The target is restriction endonuclease subunit S from Bacteria; the sequence shown may be one domain of it.

Target sequence: MDNSFANRAKIEALKAGATFNNNELCNLFQCSPQGGMRRSRRTNTLVLIRDYTGFNPYDDRWKEDVLLYTGMGLVGDQYFNTAQNKTLYFSGSSTIGIHLFERKNRVYTYVGKVVLAAKPYYGRQSDSMGKDRQVCIFPLRLKKNENDKGYIVEG

Starting binder, a minibinder: NLMKIFEDLFLDFMDHFMQYANQVLNGLSDDDDPSIKNVPITPEQLKELLEFFMVLFPKFLRMFKEAVEKQ

Here is the predicted structure of the unmutated complex.
Amino acid sequence: MDNSFANRAKIEALKAGATFNNNELCNLFQCSPQGGMRRSRRTNTLVLIRDYTGFNPYDDRWKEDVLLYTGMGLVGDQYFNTAQNKTLYFSGSSTIGIHLFERKNRVYTYVGKVVLAAKPYYGRQSDSMGKDRQVCIFPLRLKKNENDKGYIVEG
Amino acid sequence: NLMKIFEDLFLDFMDHFMQYANQVLNGLSDDDDPSIKNVPITPEQLKELLEFFMVLFPKFLRMFKEAVEKQ
């Protein structure tokens, strides 16, 4: 039996370093089992996966306390108005909780809640076909407290 | 051992291929539950999947060869 209220409580209790396999993660957050940006309306969350496998086309980098997170889209240009890129772009003005995981060796390790650290911007990276393309870059940082909305992109 | 290395790399390859396959078949969606119904794959979609496979599978083989060489 699935209970989004009970799942929200479990999500709020997560501590950094907790580990999950993919099924456990998806059952807890009630989100898609695939992709790097997984929204759940039932738990009001956006799960972000930083994937360390050699197949990952995204060049995500920590710069000090800021993670430069690449948006969704394996092939071709990415845009802020598409799918979960839009969700993250406007997250500072919504109630959605953003949760960061790192995937290594098929294990998902919880990092914590995150918010936008600065205004997202477009950059250039290779796609999964090896072709140069536009990507969305989301500067992320750990959320400081429950009132921290991060950077708010205006309308 | 080599069988475990192969299995882990193959599963990672399959995860990335299936992620692309879902994108090709269902599009990029704002919903966790895709609204796109199961329909027959088009020749254009099949071509996209085959082209992606032909890029990704050789990369998987190179990664496995390199892992073996480190043993």
């Amino acid at each position: 039996m699935d209970n989004s209220f009970a799942n929200r409580a479990k999500i709020e209790a997560l501590k950094a370093g907790a580990t999950f396999n993919n099924n456990e993660l998806c059952n807890l957050f009630q989100c898609s089992p695939q992709g790097g940006m997984r929204r759940s309306r039932r738990t009001n969350t956006l799960v972000l996966i930083r994937d360390y496998t050699g197949f990952n086309p995204y060049d995500d980098r920590w710069k000090e306390d800021v993670l430069l997170y690449t948006g969704m889209g394996l092939v071709g240009d990415q845009y802020f108005n598409t799918a979960q890129n839009k969700t993250l772009y406007f997250s500072g003005s919504s109630t959605i909780g953003i949760h960061l995981f790192e995937r290594k060796n098929r294990v998902y390790t919880y990092v914590g809640k995150v918010v936008l650290a600065a205004k997202p911007y477009y950059g250039r990276q290779s796609d999964s076909m090896g072709k140069d393309r536009q990507v969305c870059i989301f500067p992320l940082r750990l959320k400081k407290n429950e009132n921290d909305k991060g950077y708010i992109v205006e309308g | 051992n080599l069988m475990k290395i192969f299995e882990d790399l193959f599963l990672d390859f399959m995860d990335h291929f299936m992620q692309y396959a879902n994108q090709v078949l269902n599009g990029l969606s704002d919903d966790d539950d895709p609204s796109i119904k199961n329909v027959p794959i088009t020749p254009e979609q099949l071509k996209e999947l085959l082209e992606f496979f032909m890029v990704l599978f050789p990369k998987f083989l190179r990664m496995f060869k390199e892992a073996v060489e480190k043993q």

Every structure and every effect on binding described here comes from a structure prediction model and its scoring of the interface; nothing was measured in the laboratory.

## Round 1: Positions 11, 15 and 55

**Problem.** The starting binder is the first working design, the one each round tries to improve. The round makes L11D/D15L/V55T. On the binder's first helix, Leu11 packs against the target's Arg106 and hydrogen-bonds to it through its backbone, while Asp15 forms salt bridges with target Arg103 and Arg106. On the second helix, Val55 packs on target Met129. What happens when the acid moves from 15 to 11?

**Solution.** The variant ranks lower, so the working design stays as it was. Asp11 does form a salt bridge with target Arg103, and binder Glu7 and Asp8 pick up Arg106, but Asp12 loses its own bridge to Arg106. Leu15 only packs on Arg103, and Thr55 still rests on Met129. A likely reason is that leucine has no charge to offer the arginines at position 15.

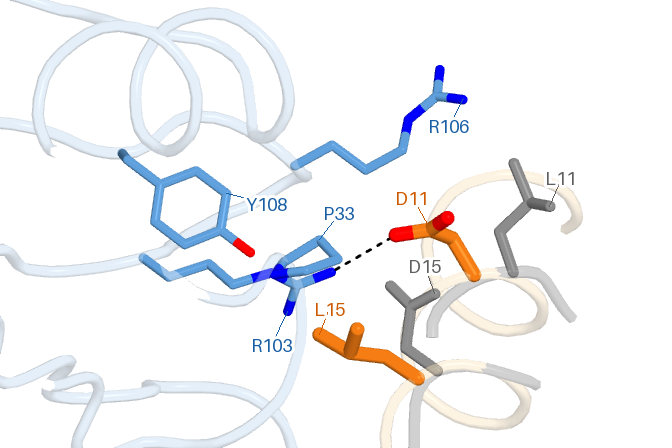
Close-up of L11D and D15L, with old side chains gray, new ones orange and the target's residues, including Arg103 and Arg106, blue. The close-ups each come from a single predicted structure, whose polar contacts are dashed; the text goes by what most predictions agree on, which may be fewer bonds.

## Round 2: Positions 20, 32 and 60

**Problem.** Now Y20I/D32Q/F60I is tried. Binder Tyr20, on helix 1, packs on target Leu74 and Val75. Asp32, in the loop between the helices, packs on target Ser40, and Phe60, on helix 2, lies against target Phe55. Can smaller or uncharged side chains do these jobs?

**Solution.** The calculation strongly disfavors the trio, and the working design is kept. The model settles on no reliable placement for the variant, so there are no new contacts to compare. Losing two aromatic rings at once may contribute, though the round cannot separate them from the change at 32.

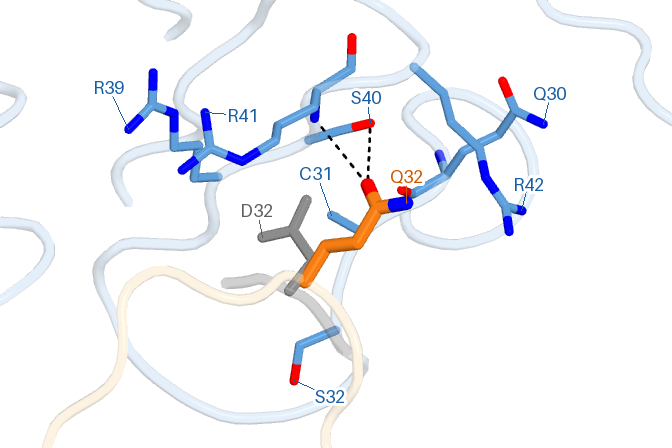
Close-up of D32Q, with target residues including Ser40 and Arg41.

## Round 3: Positions 19, 23 and 51

**Problem.** The changes are Q19E/Q23E/E51D. On helix 1, binder Gln19 packs on target Gly35 and Leu74, and the side chain of Gln23 hydrogen-bonds to the backbone of Leu74. Glu51, on helix 2, only grazes target Met129. What does extra negative charge on helix 1 do?

**Solution.** Predicted affinity is higher, and all three changes are carried forward. Glu19 keeps the contacts of Gln19, and Asp51 still just grazes Met129. Glu23 keeps the hydrogen bond to Leu74's backbone and also packs on target Gly73. That added packing may help, but the contacts shift too little to explain the gain with confidence.

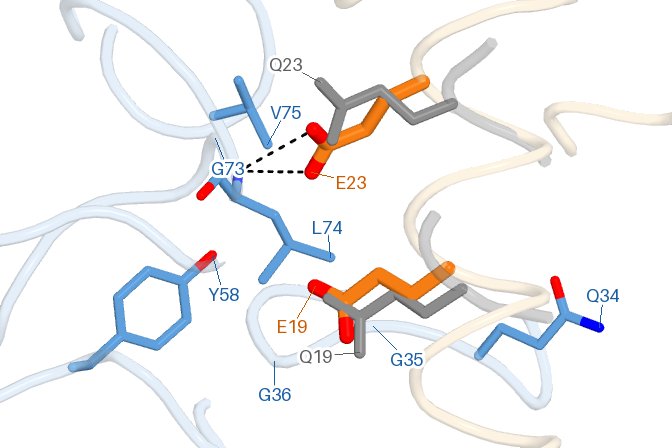
Close-up of Q19E and Q23E, with target residues including Gly35, Gly73 and Leu74.

## Round 4: Positions 11, 28 and 59

**Problem.** The round tests L11E/L28F/K59W. Binder Leu11 packs on target Arg106, and loop residue Leu28 packs on target Thr82. Lys59, on helix 2, packs on target Phe55 while its side chain hydrogen-bonds to the backbone of Gly54. Do an acid and two large aromatics improve on them?

**Solution.** By the score the variant is inferior, and the working design does not change. Glu11 gains a salt bridge with Arg106, and Phe28 spreads over target Met72, Gly73 and Thr82. Trp59 still covers Phe55 but loses the hydrogen bond to Gly54. Nearby, binder Asp12 and Phe13 no longer pack on Phe55. These losses around Phe55 may outweigh the new contacts.

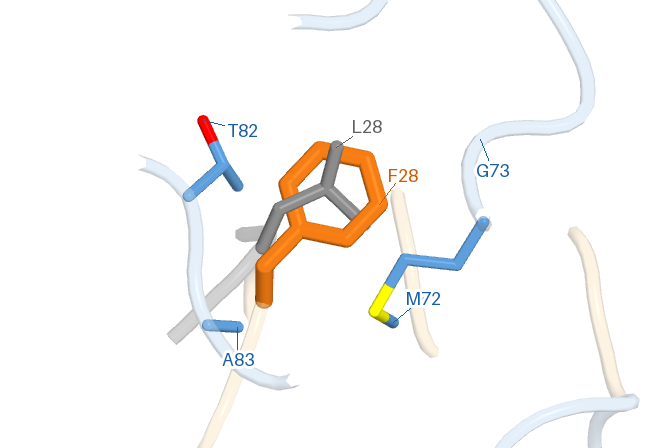
Close-up of L28F, with target residues including Met72, Gly73 and Thr82.

## Round 5: Positions 19, 46 and 63

**Problem.** Here E19Q/L46E/M63L returns position 19 to glutamine. Binder Glu19 packs on target Gly35 and Leu74, and Met63, near the end of helix 2, packs on target Gly54 and Phe55. Leu46 has no lasting contact with the target. How much do these three identities matter?

**Solution.** The variant ranks level with the working design, which is retained. Gln19 and Leu63 touch the same target residues as their predecessors, and Glu46 stays clear of the target. Leucine and methionine are both nonpolar, which probably makes them interchangeable against Phe55.

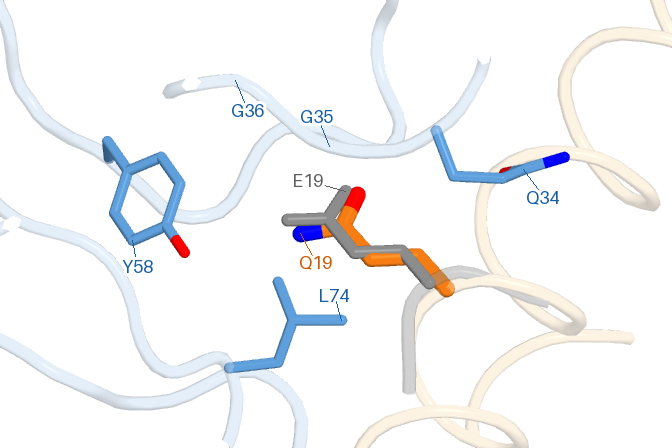
Close-up of E19Q, with target residues including Gly35 and Leu74.

## Round 6: Positions 16, 33 and 56

**Problem.** This round makes H16I/D33N/L56K. Binder His16, on helix 1, packs on target Phe55 and Asn56. Leu56, on helix 2, also packs on Phe55, and loop residue Asp33 has no lasting target contact. What if the histidine becomes greasy and the leucine becomes charged?

**Solution.** The combination is superior by the score and becomes the working design. Ile16 packs on target Phe55, Pro57 and Leu74. Lys56 still packs on Phe55, and its side chain now hydrogen-bonds to both the backbone and the side chain of target Ser128. Asn33 makes only light contact with Ser32 and Pro33. A nonpolar residue at 16 and a long polar one at 56 plausibly suit these neighbors, but the round does not divide the credit.

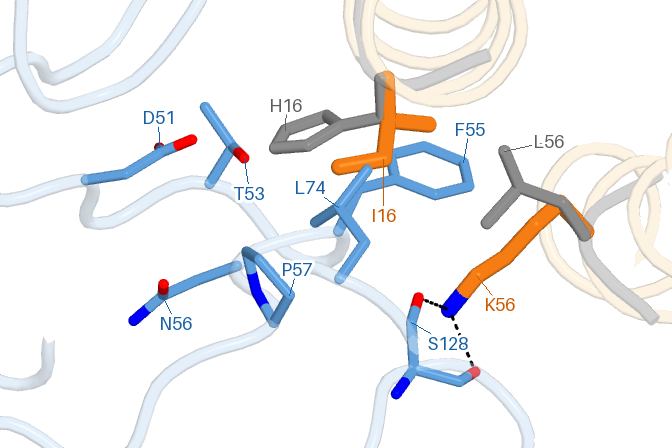
Close-up of H16I and L56K, with target residues including Phe55, Pro57, Leu74 and Ser128.

## Round 7: Positions 11, 23 and 28

**Problem.** The changes are L11M/E23D/L28Q. Binder Leu11 packs on target Arg106. Glu23 packs on Gly73 and Leu74, with its side chain hydrogen-bonded to Leu74's backbone, and Leu28 packs on Gly73 and Thr82. Is a shorter acid at 23 enough?

**Solution.** Predicted affinity is lower, and the working design stands. Met11 still packs on Arg106, but Asp23 merely brushes Leu74 and its hydrogen bond is gone. Gln28 touches target Met72, Gly73, Thr82 and Ala83 only lightly. Aspartate's shorter side chain may fall short of the Leu74 backbone, though the change at 28 could share the blame.

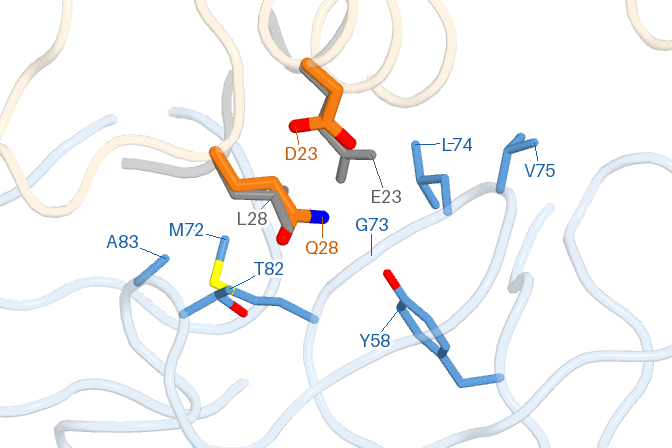
Close-up of E23D and L28Q, with target residues including Gly73, Leu74 and Thr82.

## Round 8: Positions 11, 15 and 30

**Problem.** The round tries L11A/D15A/D30E. Binder Leu11 packs on target Arg106, and Asp15 bridges Arg103 and Arg106. In the loop, Asp30 forms a salt bridge with target Arg41, packs on Ala83, and hydrogen-bonds through its backbone to Arg41 and Gln84. Which of these contacts survive?

**Solution.** The calculation disfavors the variant, so nothing is carried forward. Ala11 still packs on Arg106, but Ala15 only skims Gln34 and Arg103. Glu30 keeps the backbone hydrogen bonds and the Ala83 packing yet loses the salt bridge with Arg41. Binder Asp8 gains a bridge to Arg106 while Asp12 loses one. The likeliest cost is the charge pairing given up at 15 and 30.

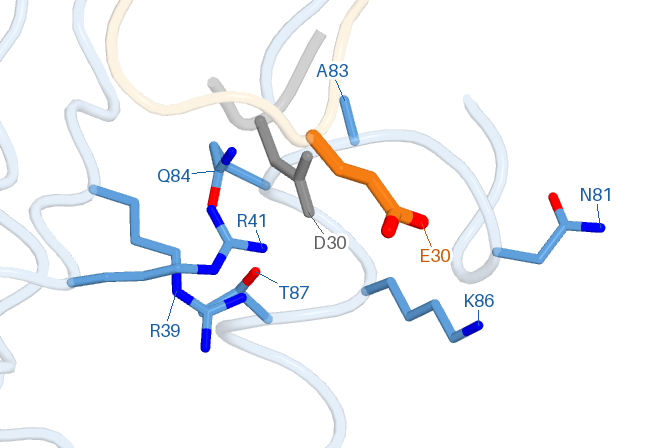
Close-up of D30E, with target residues including Arg41, Ala83 and Gln84.

## Round 9: Positions 32, 56 and 63

**Problem.** D32R/K56R/M63W comes next. Binder Asp32 is tied to target Arg41 by a salt bridge and by a side-chain hydrogen bond to its backbone, and it shares a backbone-to-backbone hydrogen bond with target Ser32. Lys56 hydrogen-bonds to Ser128, and Met63 packs on Gly54 and Phe55. How does the site take two arginines and a tryptophan?

**Solution.** The variant ranks far lower, and the working design is unchanged. No dependable placement emerges, so new contacts cannot be described. One probable factor is that an arginine at 32 would bring positive charge toward the positively charged Arg41.

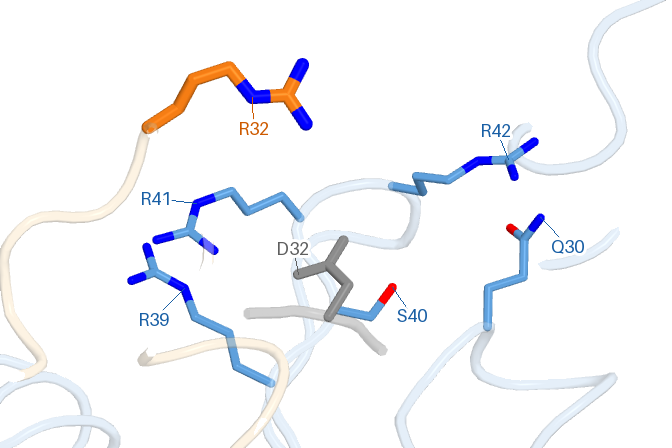
Close-up of D32R, laid onto the earlier design's pose, with target residues including Ser40 and Arg41.

## Round 10: Positions 23, 51 and 63

**Problem.** The round makes E23K/D51R/M63L. Binder Glu23 packs on target Gly73 and Leu74 and hydrogen-bonds to Leu74's backbone. Asp51 grazes Met129, and Met63 packs on Gly54 and Phe55. What follows from reversing two charges?

**Solution.** Predicted affinity is much lower, and the working design remains. Lys23 barely reaches target Val75, and the hydrogen bond to Leu74 is lost. Arg51 now packs on Met129, and Leu63 keeps Met63's contacts. In the loop, Leu28 loses Gly73 and Asp32 loses its salt bridge with Arg41. Swapping an acid for a base at 23 probably hurts, but the change at 51 is not ruled out.

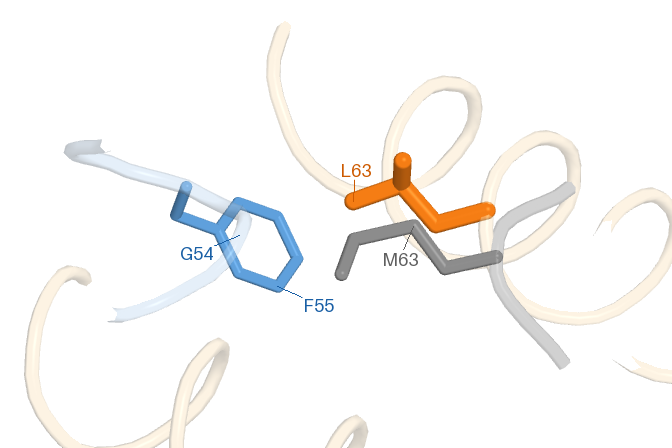
Close-up of M63L, with target residues Gly54 and Phe55.

## Round 11: Positions 22, 29 and 63

**Problem.** N22L/S29T/M63L keeps the change at 63 and gives it new partners. Binder Asn22, on helix 1, hydrogen-bonds to target Gln34. Loop residue Ser29 lightly touches Ala83 and Gln84, and Met63 packs on Gly54 and Phe55. Can leucine replace a hydrogen-bonding asparagine?

**Solution.** The calculation favors this set, which becomes the working design. Leu22 packs on Gln34 in place of the hydrogen bond, Thr29 and Leu63 keep the earlier contacts, and binder Leu28 now also packs on target Met72. The extra nonpolar packing may account for the gain, though no single change can claim it.

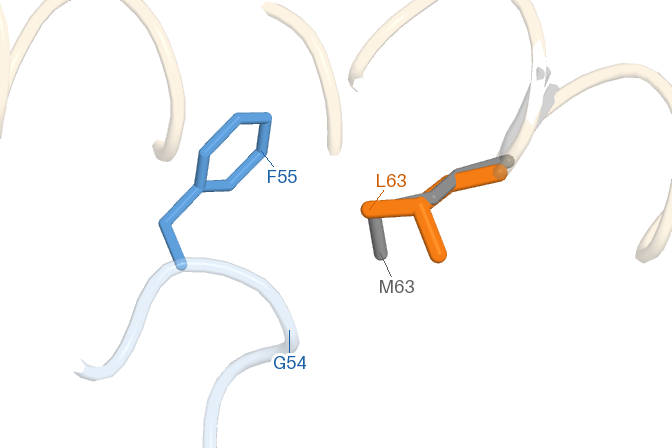
Close-up of M63L, with target residues Gly54 and Phe55.

## Round 12: Positions 18, 39 and 44

**Problem.** The changes are M18K/V39T/E44D. Binder Met18, on helix 1, only skims target Gln34, while Val39, in the loop, and Glu44, on helix 2, have no lasting target contact. Does the edge of the interface matter?

**Solution.** The score barely moves, and the working design is kept. Lys18 packs more firmly on Gln34, and the side chain of binder Glu23 gains a hydrogen bond to the backbone of Val75. Neither translates into a higher rank, and the contacts do not say why.

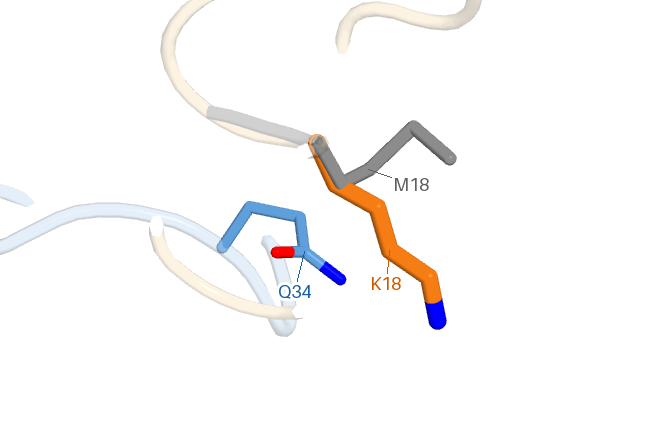
Close-up of M18K, with target residue Gln34.

## Round 13: Positions 9, 11 and 20

**Problem.** Three helix 1 residues change in L9V/L11W/Y20L. Binder Leu9 lightly touches target Phe55, Leu11 packs on Arg106, and Tyr20 packs on Leu74 and Val75. Does it help to move the aromatic side chain from 20 to 11?

**Solution.** The variant is far inferior by the score, and the working design holds. Val9 and Trp11 keep the old contacts, but Leu20 packs only on Leu74. Binder Asp8 also loses Arg106, and Lys56 loses Phe55. Leucine lacks tyrosine's ring, which may explain the lost cover over Val75.

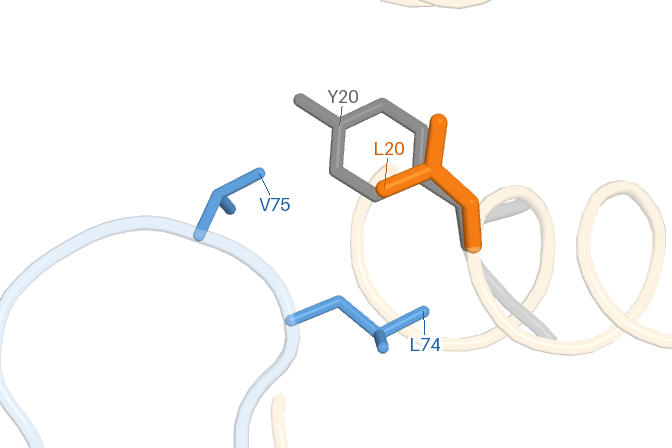
Close-up of Y20L, with target residues Leu74 and Val75.

## Round 14: Positions 13, 15 and 31

**Problem.** The round tests F13Y/D15V/D31T. Binder Phe13 packs on target Phe55, Asp15 bridges Arg103 and Arg106, and loop residue Asp31 lightly touches Gln84. Can valine stand in for the acid at 15?

**Solution.** This set ranks far lower, leaving the working design in place. Tyr13 and Thr31 keep their contacts, while Val15 packs on Arg106 without a salt bridge. Binder Asp8 and Glu19 gain bridges to Arg106 and Arg103, but Asp12 loses Arg103 and Ile16 loses Leu74. The missing charge at 15 is a plausible cause that the new bridges do not make up for.

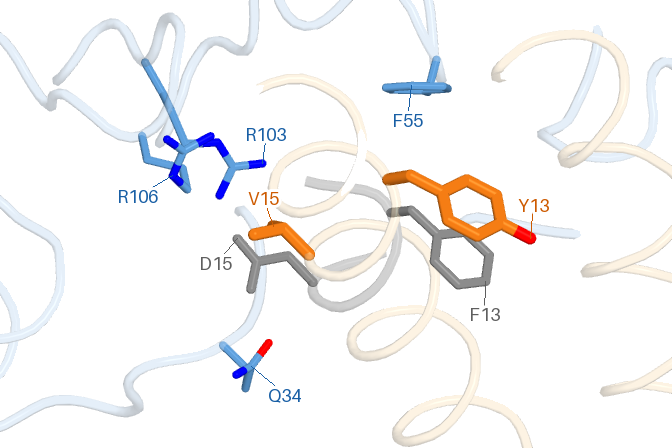
Close-up of F13Y and D15V, with target residues including Phe55, Arg103 and Arg106.

## Round 15: Positions 20, 22 and 23

**Problem.** Y20W/L22K/E23P alters three neighbors on helix 1. Binder Tyr20 packs on target Leu74 and Val75, Leu22 packs on Gln34, and Glu23 packs on Gly73 and Leu74 while hydrogen-bonding to Leu74's backbone. What happens to this stretch?

**Solution.** The calculation heavily disfavors the variant, and the working design carries on. Its placement is too uncertain to read any contacts. Proline tends to break helices, so P23 is a reasonable suspect, but the other two changes are not cleared.

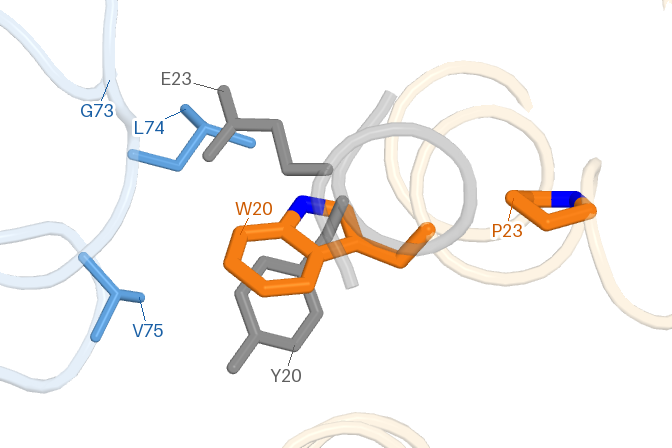
Close-up of Y20W and E23P, laid onto the earlier design's pose, with target residues Gly73, Leu74 and Val75.

## Round 16: Positions 12, 15 and 52

**Problem.** The changes are D12L/D15T/F52S. Binder Asp12 and Asp15 both form salt bridges with target Arg103 and Arg106, and Asp12 also packs on Thr53 and Phe55. Phe52, on helix 2, packs on Ser128 and Met129. Can the site do without them?

**Solution.** Predicted affinity falls a long way, and the working design stays. Again the model offers no trustworthy placement. Removing two acids that face two arginines is a likely cause, with the loss of Phe52's ring a possible second.

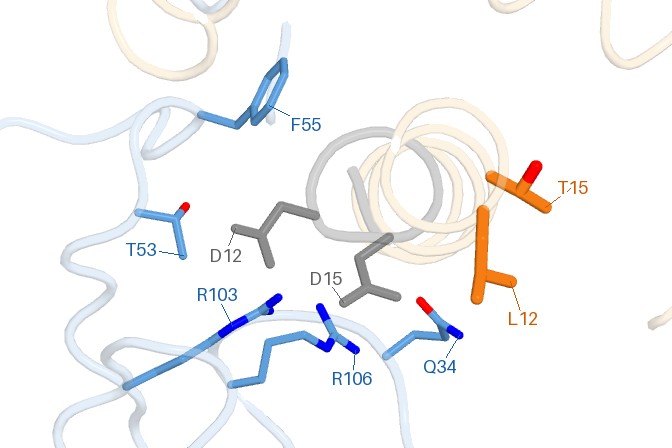
Close-up of D12L and D15T, laid onto the earlier design's pose, with target residues including Phe55, Arg103 and Arg106.

## Round 17: Positions 15, 52 and 56

**Problem.** D15E/F52V/K56M keeps an acid at 15. Binder Asp15 bridges target Arg103 and Arg106, Phe52 packs on Ser128 and Met129, and Lys56 packs on Phe55 and hydrogen-bonds to Ser128. Is the charge alone enough at 15?

**Solution.** The variant ranks far below the working design, which stands. Glu15 keeps Arg103 and gains a hydrogen bond to target Asn22, but loses Arg106. Val52 keeps only Met129, and Met56 keeps Phe55 but not Ser128. Binder Tyr20 picks up Ser128 instead. Methionine cannot replace lysine's hydrogen bonds, which may be part of the cost.

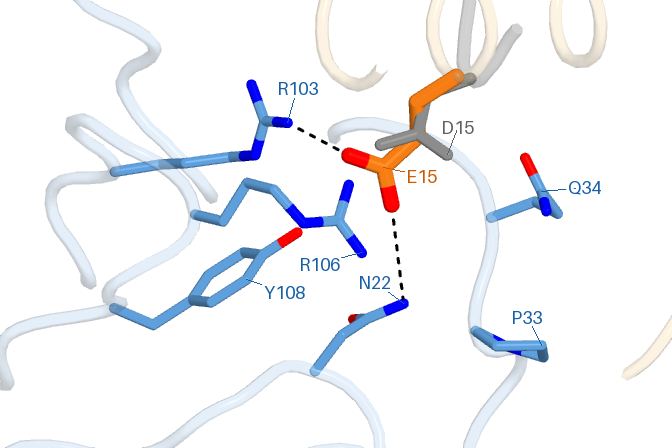
Close-up of D15E, with target residues including Asn22, Arg103 and Arg106.

## The final design

The best design overall is the one from round 11, which the calculation ranks far above the start. It carries H16I/Q19E/N22L/Q23E/S29T/D33N/E51D/L56K/M63L.

Final binder: NLMKIFEDLFLDFMDIFMEYALEVLNGLTDDDNPSIKNVPITPEQLKELLDFFMVKFPKFLRLFKEAVEKQ

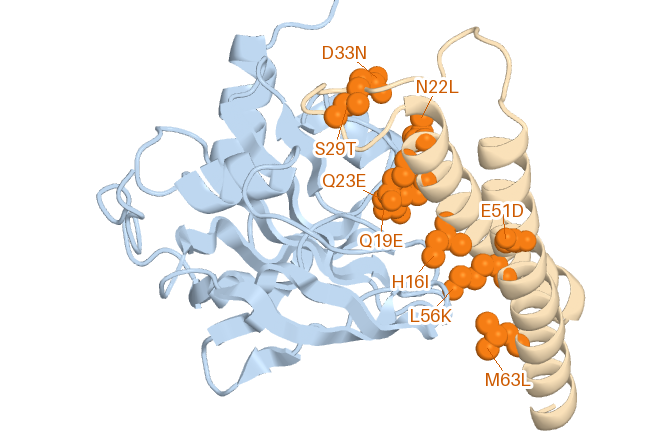
The whole final complex, with the target pale blue, the binder pale orange and the side chains that differ from the start as orange spheres.

## What this target wants from a binder

The predictions favor acids facing the target's arginines. Asp15 sits opposite Arg103 and Arg106, and leucine, alanine, valine, threonine and even glutamate there all appear in lower-ranked rounds. Asp12 shares those arginines, while Asp30 and Asp32 serve Arg41. Because changes always came in groups, each position's own share remains uncertain.

Around target Phe55, Leu74 and Val75, the predictions favor nonpolar and aromatic cover: Ile16, Tyr20, Phe60, and either leucine or methionine at 63. Isoleucine, leucine and tryptophan at 20 all appear in far lower-ranked rounds. Leu11 and Leu28 also outlast every replacement tried, and Phe52 suits Ser128 and Met129.

Some positions need reach as well as polarity. Glu23 hydrogen-bonds to Leu74's backbone, Lys59 to Gly54's backbone, and Lys56 to Ser128. Position 19 appears to accept glutamate or glutamine, and position 18 methionine or lysine.

The things to avoid are positive charge at 23 or 32, proline within helix 1, and trading the acids at 12 and 15 for uncharged residues. A new contact is not a gain in itself: several lower-ranked variants form fresh salt bridges while losing established contacts elsewhere.